# Designing a minibinder for a flavodoxin-like domain

A tryptophan on a target strand marks this site, with lysines nearby and a stretch rich in methionine, leucine and histidine further along. The target is a flavodoxin-like domain-containing protein, and the 63-residue binder meets it with its first helix and its tail loop. All structures and outcomes here are model predictions, untested by experiment.

Target sequence: MRTLVVYSSRTGNTKKVADVIYGVMPEGSIFAPIEDDPSFEDYDFVALGFWVDKGTPDKKAQEYMRKITGAKVGLFMTLGADPDSEHANDCMKRAEGLVRSDNDLIGHFISQGKVAPKLIKMFEKLPLDHPHALTPKRVAMHERASTHPDQEDLRNAGAAFKEMLAKM

Starting binder: SRVDLEREIEEPVLERYIAAYVRWKDPSASEEERARGQAEAARLTRKLNLFGGPFLDPYYYSE

In silico complex, binder last:
Amino acid sequence: MRTLVVYSSRTGNTKKVADVIYGVMPEGSIFAPIEDDPSFEDYDFVALGFWVDKGTPDKKAQEYMRKITGAKVGLFMTLGADPDSEHANDCMKRAEGLVRSDNDLIGHFISQGKVAPKLIKMFEKLPLDHPHALTPKRVAMHERASTHPDQEDLRNAGAAFKEMLAKM
Amino acid sequence: SRVDLEREIEEPVLERYIAAYVRWKDPSASEEERARGQAEAARLTRKLNLFGGPFLDPYYYSE
Repeated sequence: MRTLVVYSSRTGNTKKVADVIYGVMPEGSIFAPIEDDPSFEDYDFVALGFWVDKGTPDKKAQEYMRKITGAKVGLFMTLGADPDSEHANDCMKRAEGLVRSDNDLIGHFISQGKVAPKLIKMFEKLPLDHPHALTPKRVAMHERASTHPDQEDLRNAGAAFKEMLAKM
Repeated sequence: SRVDLEREIEEPVLERYIAAYVRWKDPSASEEERARGQAEAARLTRKLNLFGGPFLDPYYYSE
């Protein structure tokens, strides 16, 4: 089995998950950042990673996802929201919608990841009546996300992709 | 990359928007300063809508 692990990462969260997934792939598997625009045509399985931007896969990931066809695909996603939340589920459904019509979608994995500190710092300046203000609820969510991806997330990512490989 | 460049353009607009909104809502500012802040915030909201949809939607920066 020939496997490609391709990832789009801005702050390193998705890359950490991609590193662990690559570590459980068969010998001779390829690891590439999405910026390299790696060919998907020579691989039996593509593990494709992205972060959430405005409720969807980041634009680099969307660009690659629109091109991929005829592959077996496993998705991995990082976002600031809790992985079991309705928001995380909606984001993954949108991601799956980009690939499922032209590919064989084997499974997915979701990890929480630290939200960019610069963005949080900008929103600190907003009065609490603003839609993007750092309410106590938003601060608590950012604090939970700040230690993720953690070792449990990484172990679970490896386990999830090992399970996908076993199904093939 | 194109995605990184697009993000950088948005951040300066967001910074200007936040400054304008803070000026609009500053109780210590003159009515003229607050009115200028309100007008600028409205203009910059239209710019921010171009980056990913309704800027004032609570889900706009949902990650």

Each step edits the current lead, initially the starting binder. Edited residues are the binder's, and their contact partners are the target's.

## The tail near target His87

Step 1. What follows from changing glutamate 6 to aspartate, valine 22 to serine and serine 62 to asparagine? Glu6 forms a salt bridge with Lys59, Val22 grazes Lys125, and Ser62 hydrogen-bonds to His87.

Result: The variant ranks far worse and is dropped. It has no reliable pose, so the contacts cannot explain why.

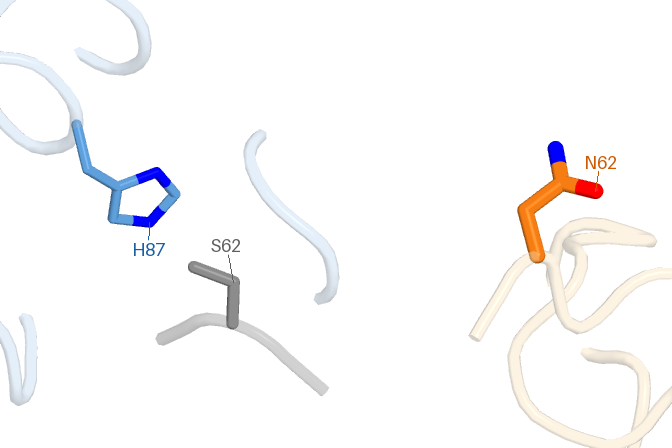
Serine 62 to asparagine beside target His87, overlaid on the earlier pose, with old side chains gray, new ones orange and target residues blue. The close-ups each come from a single predicted structure, whose polar contacts are dashed; the discussion ignores those that don't recur across predictions.

Step 2. What if the only edit is serine 62 to leucine, at that same His87 contact?

Result: Predicted affinity is much higher, and this becomes the current lead. Leu62 leaves His87, nestles against Ala81, Arg138 and Met141, and makes a backbone hydrogen bond with Gly80. It probably fills a largely nonpolar recess that serine cannot.

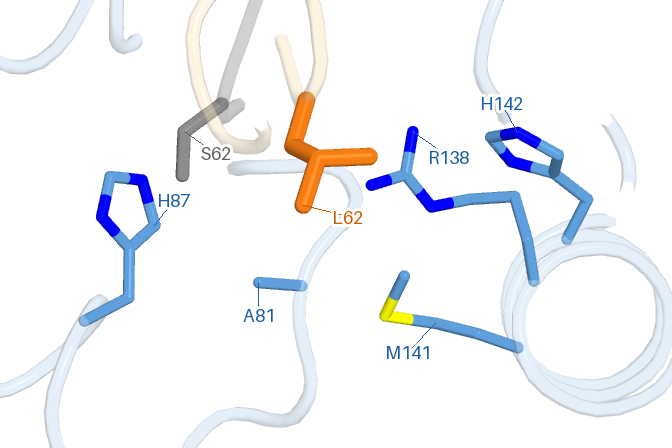
Serine 62 to leucine among target Ala81, His87, Arg138, Met141 and His142.

## Around target Lys54 and Pro131

Step 3. How do glutamate 10 to glutamine and leucine 56 to aspartate fare? Glu10 pairs with Lys54, and Leu56 rests on Pro131.

Result: The modelled interaction gets much weaker, so neither is kept. The pose shifts, Gln10 has no lasting partner, and Asp56 only brushes Pro131. Losing either the charge pair or the nonpolar contact could be responsible.

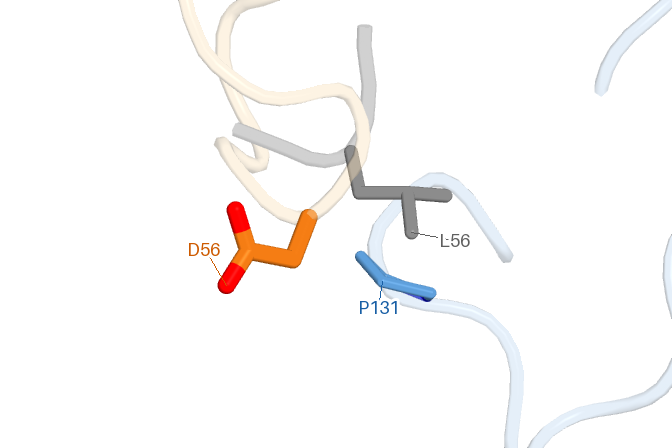
Leucine 56 to aspartate by target Pro131, with the old binder overlaid on the new pose.

Step 4. What about valine 3 to leucine, leucine 56 to valine and tyrosine 60 to glutamine? Val3 touches Trp51 and Lys60, Leu56 meets Pro131, and Tyr60 lies along Lys54.

Result: The trio scores far below the current lead and is discarded. With the pose uncertain, no single edit can be blamed.

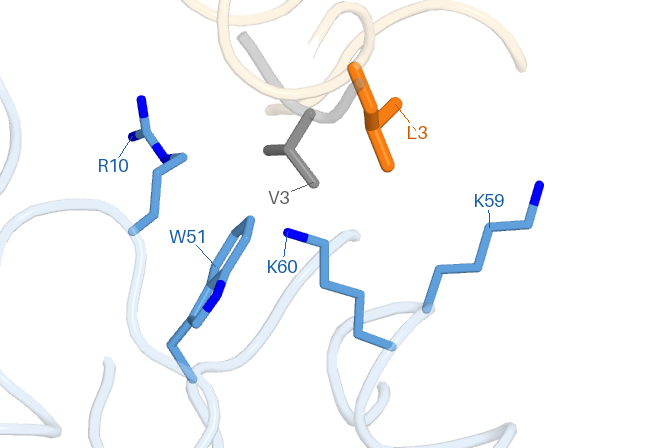
Valine 3 to leucine near target Arg10, Trp51, Lys59 and Lys60.

## The tail and the histidine loop

Step 5. What does tyrosine 61 to phenylalanine do? The tyrosine sits against Leu119, Phe123 and His132.

Result: This edit is predicted to destabilize the complex greatly and is rejected. Phe61 keeps all three partners. The missing hydroxyl seems to matter, though the contacts do not show how.

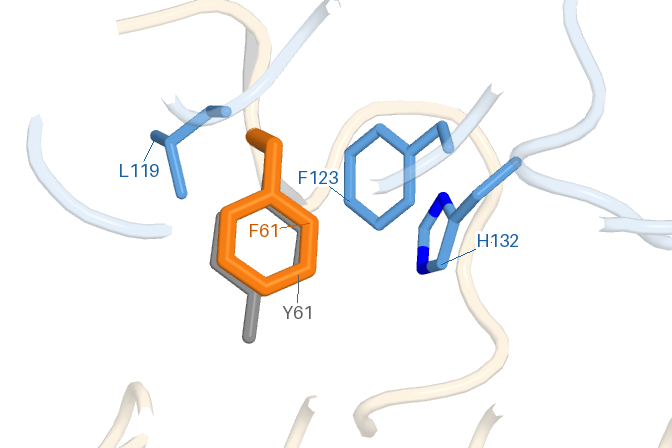
Tyrosine 61 to phenylalanine against target Leu119, Phe123 and His132.

Step 6. What comes of tyrosine 17 to phenylalanine with glutamate 63 to leucine? Tyr17 hydrogen-bonds to His130. Glu63 pairs with Arg10, touches Trp51, lies near Asp53 and bonds to the Gly80 backbone.

Result: Predicted affinity is much lower, and the current lead stands. Phe17 cannot make the hydrogen bond, Leu63 loses the salt bridge, and binder Leu62 slips from Gly80, Ala81 and Arg138. Either edit may contribute.

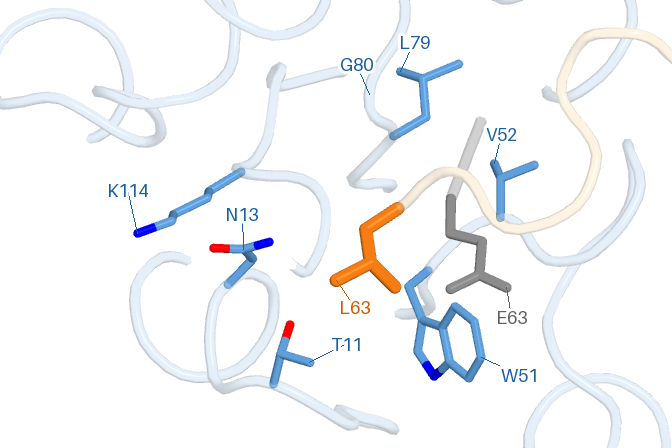
Glutamate 63 to leucine near target Trp51, Val52, Leu79 and Gly80.

Step 7. How does the binder respond to phenylalanine 55 to alanine, tyrosine 61 to asparagine and glutamate 63 to lysine? Both rings touch His132, and Glu63 pairs with Arg10.

Result: It ranks far worse, and the edits are set aside. No dependable pose emerges. Removing two rings while reversing a charge plausibly costs the tail its grip.

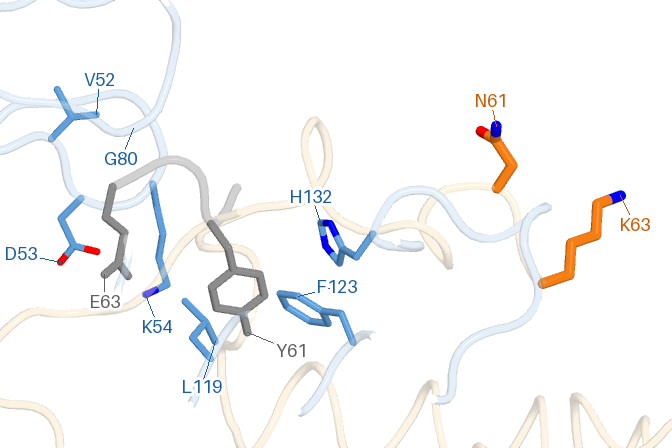
Glutamate 63 to lysine and tyrosine 61 to asparagine, overlaid on the earlier pose, near target Asp53, Gly80, Phe123 and His132.

Step 8. What happens with tyrosine 21 to glutamine, aspartate 57 to glutamine and tyrosine 60 to glutamate? Tyr21 covers Leu126, Pro127 and His130, Asp57 skims His132, and Tyr60 contacts Lys54.

Result: This set scores far below the current lead and is dropped. The model cannot place it with confidence, leaving the cause open.

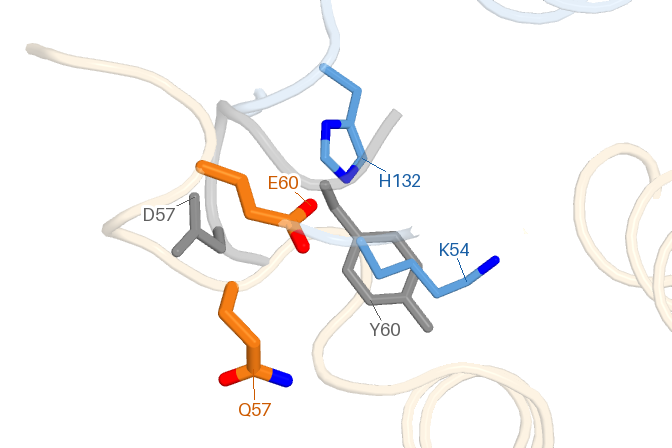
Tyrosine 60 to glutamate and aspartate 57 to glutamine, overlaid on the earlier pose, near target Lys54 and His132.

Step 9. What is the effect of tyrosine 60 to aspartate alone, at the Lys54 contact?

Result: The modelled interaction is much weaker, so tyrosine stays. Asp60 touches Lys54 without forming a salt bridge, and binder Leu62 loses Ala81. The short acid may support the tail less well.

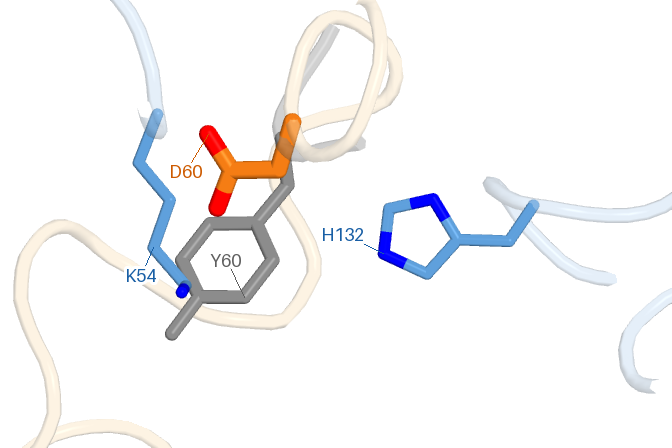
Tyrosine 60 to aspartate near target Lys54 and His132.

## Along target Met122 and His130

Step 10. Where do glutamate 15 to glutamine, tyrosine 21 to isoleucine and tyrosine 61 to methionine take the design? Glu15 touches Met122, Tyr21 spans Leu126, Pro127 and His130, and Tyr61 meets Leu119, Phe123 and His132.

Result: It ranks far worse, and nothing carries forward. Gln15 keeps its partner, but Ile21 loses His130 and Met61 retains only Leu119. The broad rings probably cover surface that these replacements miss.

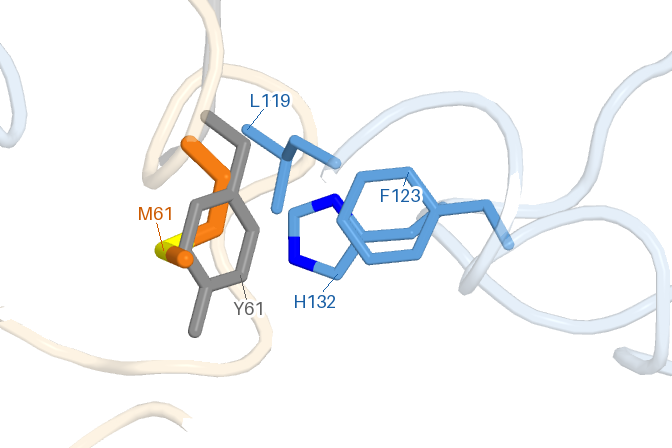
Tyrosine 61 to methionine beside target Leu119, Phe123 and His132.

Step 11. What about glutamate 11 to tyrosine with proline 12 to glutamate? Glu11 forms a salt bridge with Lys118, while Pro12 has no regular partner.

Result: Predicted affinity is higher, and both edits enter the current lead. Tyr11 lies against Lys118, Leu119 and Met122, and Glu12 makes no lasting contact. Added nonpolar contact may help, as may removing proline from a helix; this step cannot separate them.

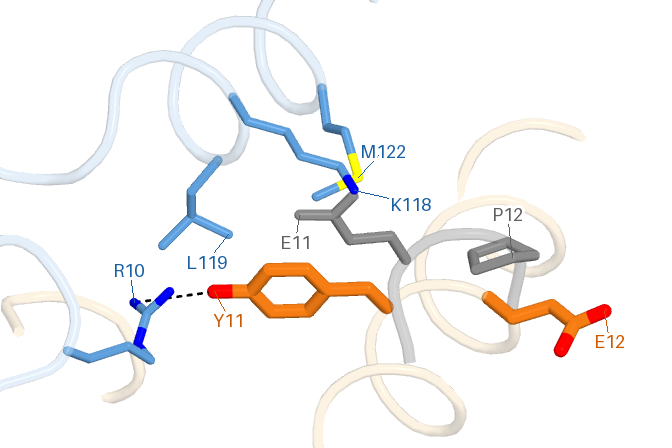
Glutamate 11 to tyrosine and proline 12 to glutamate near target Arg10, Lys118, Leu119 and Met122.

Step 12. How do tyrosine 17 to histidine and aspartate 57 to asparagine compare? Tyr17 touches and hydrogen-bonds to His130, and Asp57 grazes His132.

Result: The ranking is essentially unchanged, so neither is adopted. His17 preserves the hydrogen bond, which may be the main job at this position, and Asn57 remains peripheral.

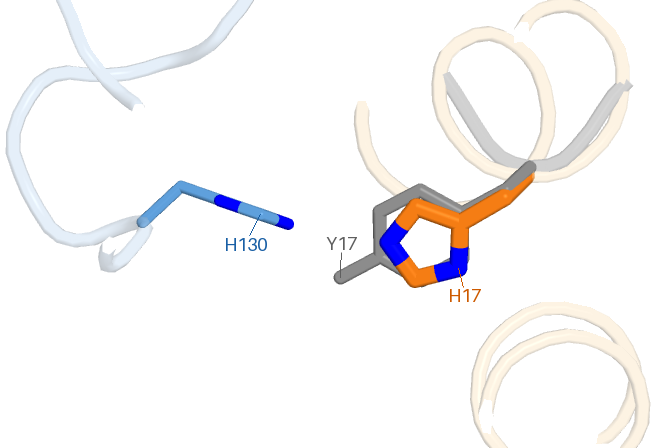
Tyrosine 17 to histidine opposite target His130.

Step 13. What if tyrosine 17 to histidine comes with proline 54 to asparagine and tyrosine 60 to arginine? Tyr17 bonds to His130, binder Pro54 has no steady partner, and Tyr60 rests on target Lys54.

Result: The modelled interaction gets stronger, and all three join the current lead. His17 keeps its bond, while Asn54 makes no steady contact. Arg60 lies along Lys54 despite their like charges and adds a backbone hydrogen bond to it. That bond may contribute, but no edit is isolated.

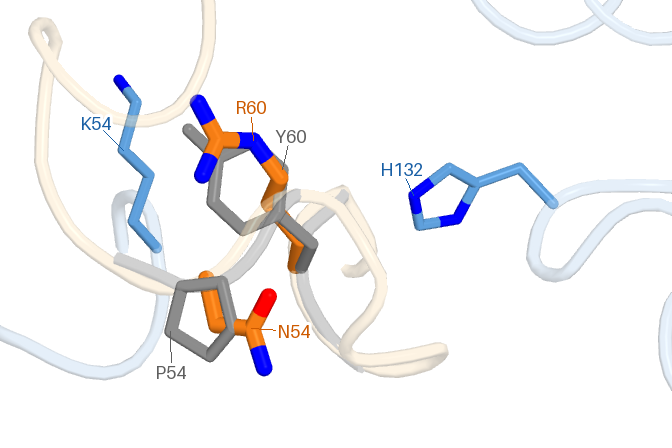
Tyrosine 60 to arginine and proline 54 to asparagine near target Lys54 and His132.

Step 14. What do leucine 14 to phenylalanine, phenylalanine 51 to tryptophan and tyrosine 59 to leucine bring? Leu14 touches Met122 and Phe123, Phe51 brushes Lys54 and Lys59, and Tyr59 meets His87.

Result: The variant scores about level, and the current lead stays. Phe14 also reaches Leu126, the new tryptophan only skims Lys54, and Leu59 keeps His87. These positions may be tolerant, or the effects may cancel.

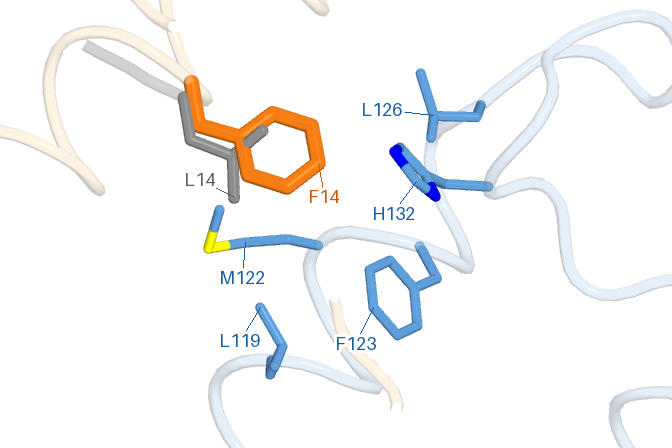
Leucine 14 to phenylalanine among target Leu119, Met122, Phe123, Leu126 and His132.

## The tail tip and helix face

Step 15. What follows from glutamate 15 to valine, proline 58 to glutamate and leucine 62 to phenylalanine? Glu15 touches Met122, the Pro58 backbone bonds to Arg138, and Leu62 contacts Gly80, Ala81, Arg138 and Met141.

Result: The set is predicted to destabilize the complex severely and is rejected. Val15 and Glu58 keep their partners, but Phe62 holds only Ala81 and Met141, and binder Glu63 loses Arg10 and Gly80. The ring may be too bulky, though the other edits could share the blame.

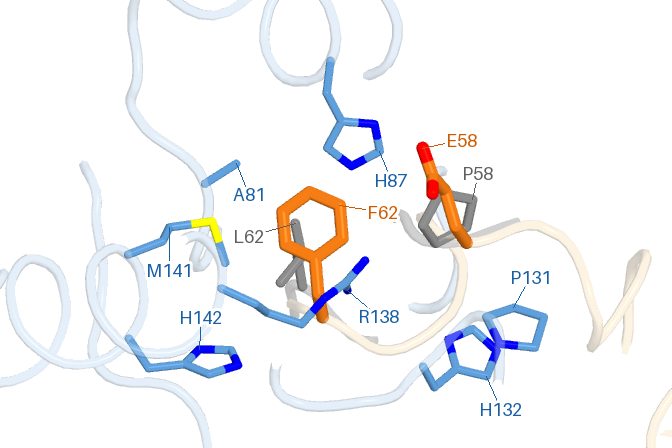
Leucine 62 to phenylalanine and proline 58 to glutamate near target Ala81, Pro131, Arg138 and Met141.

Step 16. What does glutamate 63 to asparagine do on its own? Glu63 engages Arg10, Trp51 and Gly80, close to Asp53.

Result: Predicted affinity hardly moves, and glutamate stays. Asn63 keeps Trp51 and the Gly80 backbone bond. Losing the salt bridge may be offset by relieving repulsion from Asp53.

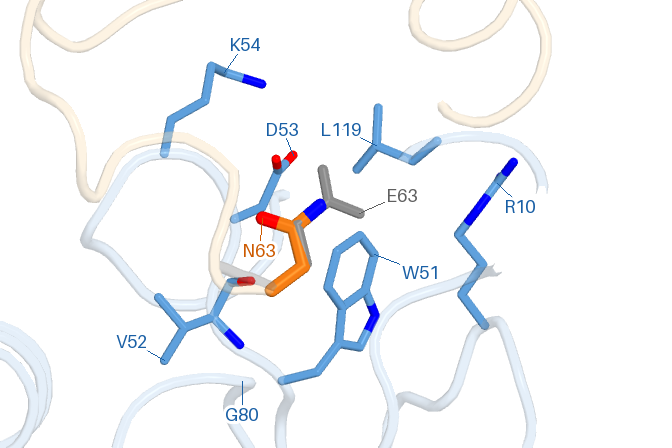
Glutamate 63 to asparagine near target Arg10, Trp51, Asp53 and Gly80.

Step 17. How does leucine 14 to methionine fare against Met122 and Phe123?

Result: It ranks about the same and is not kept. Met14 touches both partners, suggesting that either nonpolar chain serves.

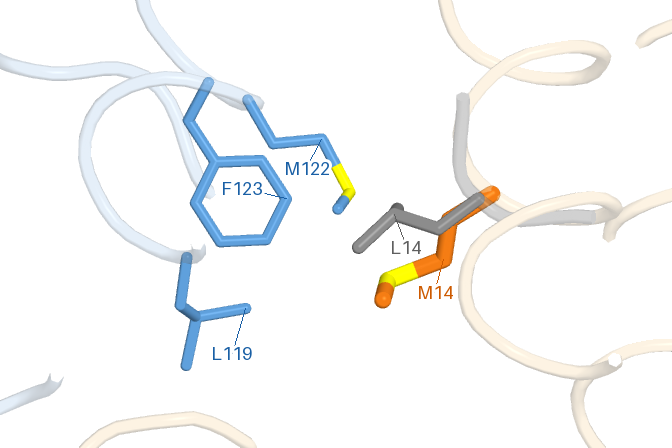
Leucine 14 to methionine beside target Leu119, Met122 and Phe123.

Step 18. What about arginine 7 to leucine with histidine 17 to asparagine? Arg7 pairs with Asp53, touches Trp51 and Arg10, and lies near Lys54. His17 bonds to His130.

Result: The modelled interaction gets weaker, so both are dropped. Leu7 keeps only Trp51, Asn17 loses its partner, and binder Tyr21 parts from Asp129. The lost polar contacts probably matter, in unknown shares.

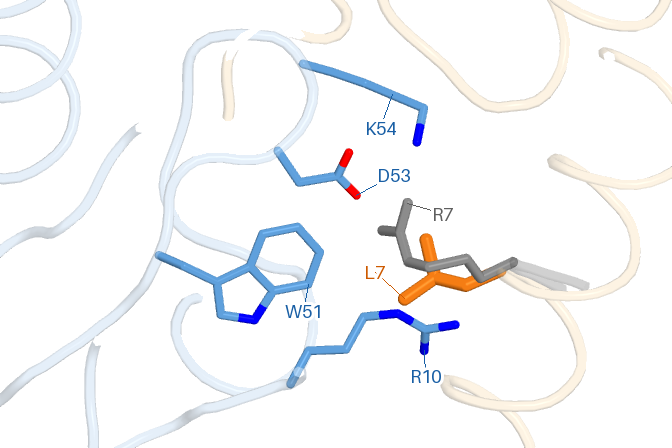
Arginine 7 to leucine near target Arg10, Trp51, Asp53 and Lys54.

## What the target wants

The best design comes from step 13. It carries Tyr11, Glu12, His17, Asn54, Arg60 and Leu62, has a confidently modelled interface, and ranks far better than the start.

Final binder: SRVDLEREIEYEVLERHIAAYVRWKDPSASEEERARGQAEAARLTRKLNLFGGNFLDPYRYLE

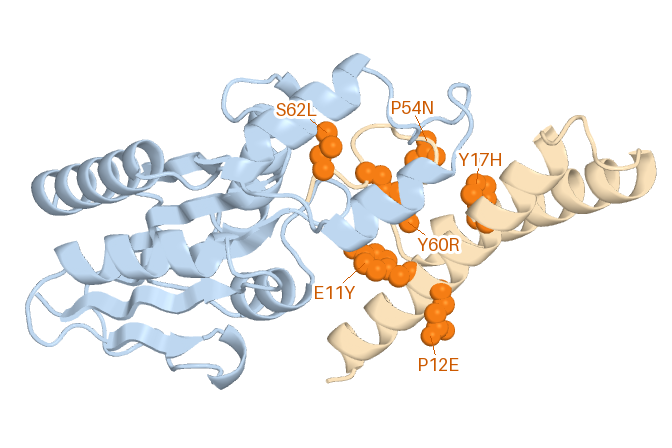
The final complex, with the target pale blue, the binder pale orange and side chains that differ from the start as orange spheres.

Single edits speak most clearly about the binder's tail. The predictions favor leucine at 62, against target Ala81, Arg138 and Met141, and tyrosine at 61, against target Leu119, Phe123 and His132. Position 60 suits a long or broad side chain along target Lys54, while 63 accepts glutamate or asparagine.

On the helix, they favor a nonpolar residue at 14 and, on evidence from combined edits, tyrosines at 11 and 21 and a tyrosine or histidine at 17 that hydrogen-bonds to target His130.

They argue against phenylalanine at 61 and aspartate at 60. More tentatively, avoid a ring at 62, an acid at 56, and edits that break the salt bridges from binder Arg7 to target Asp53 or from binder Glu10 to target Lys54.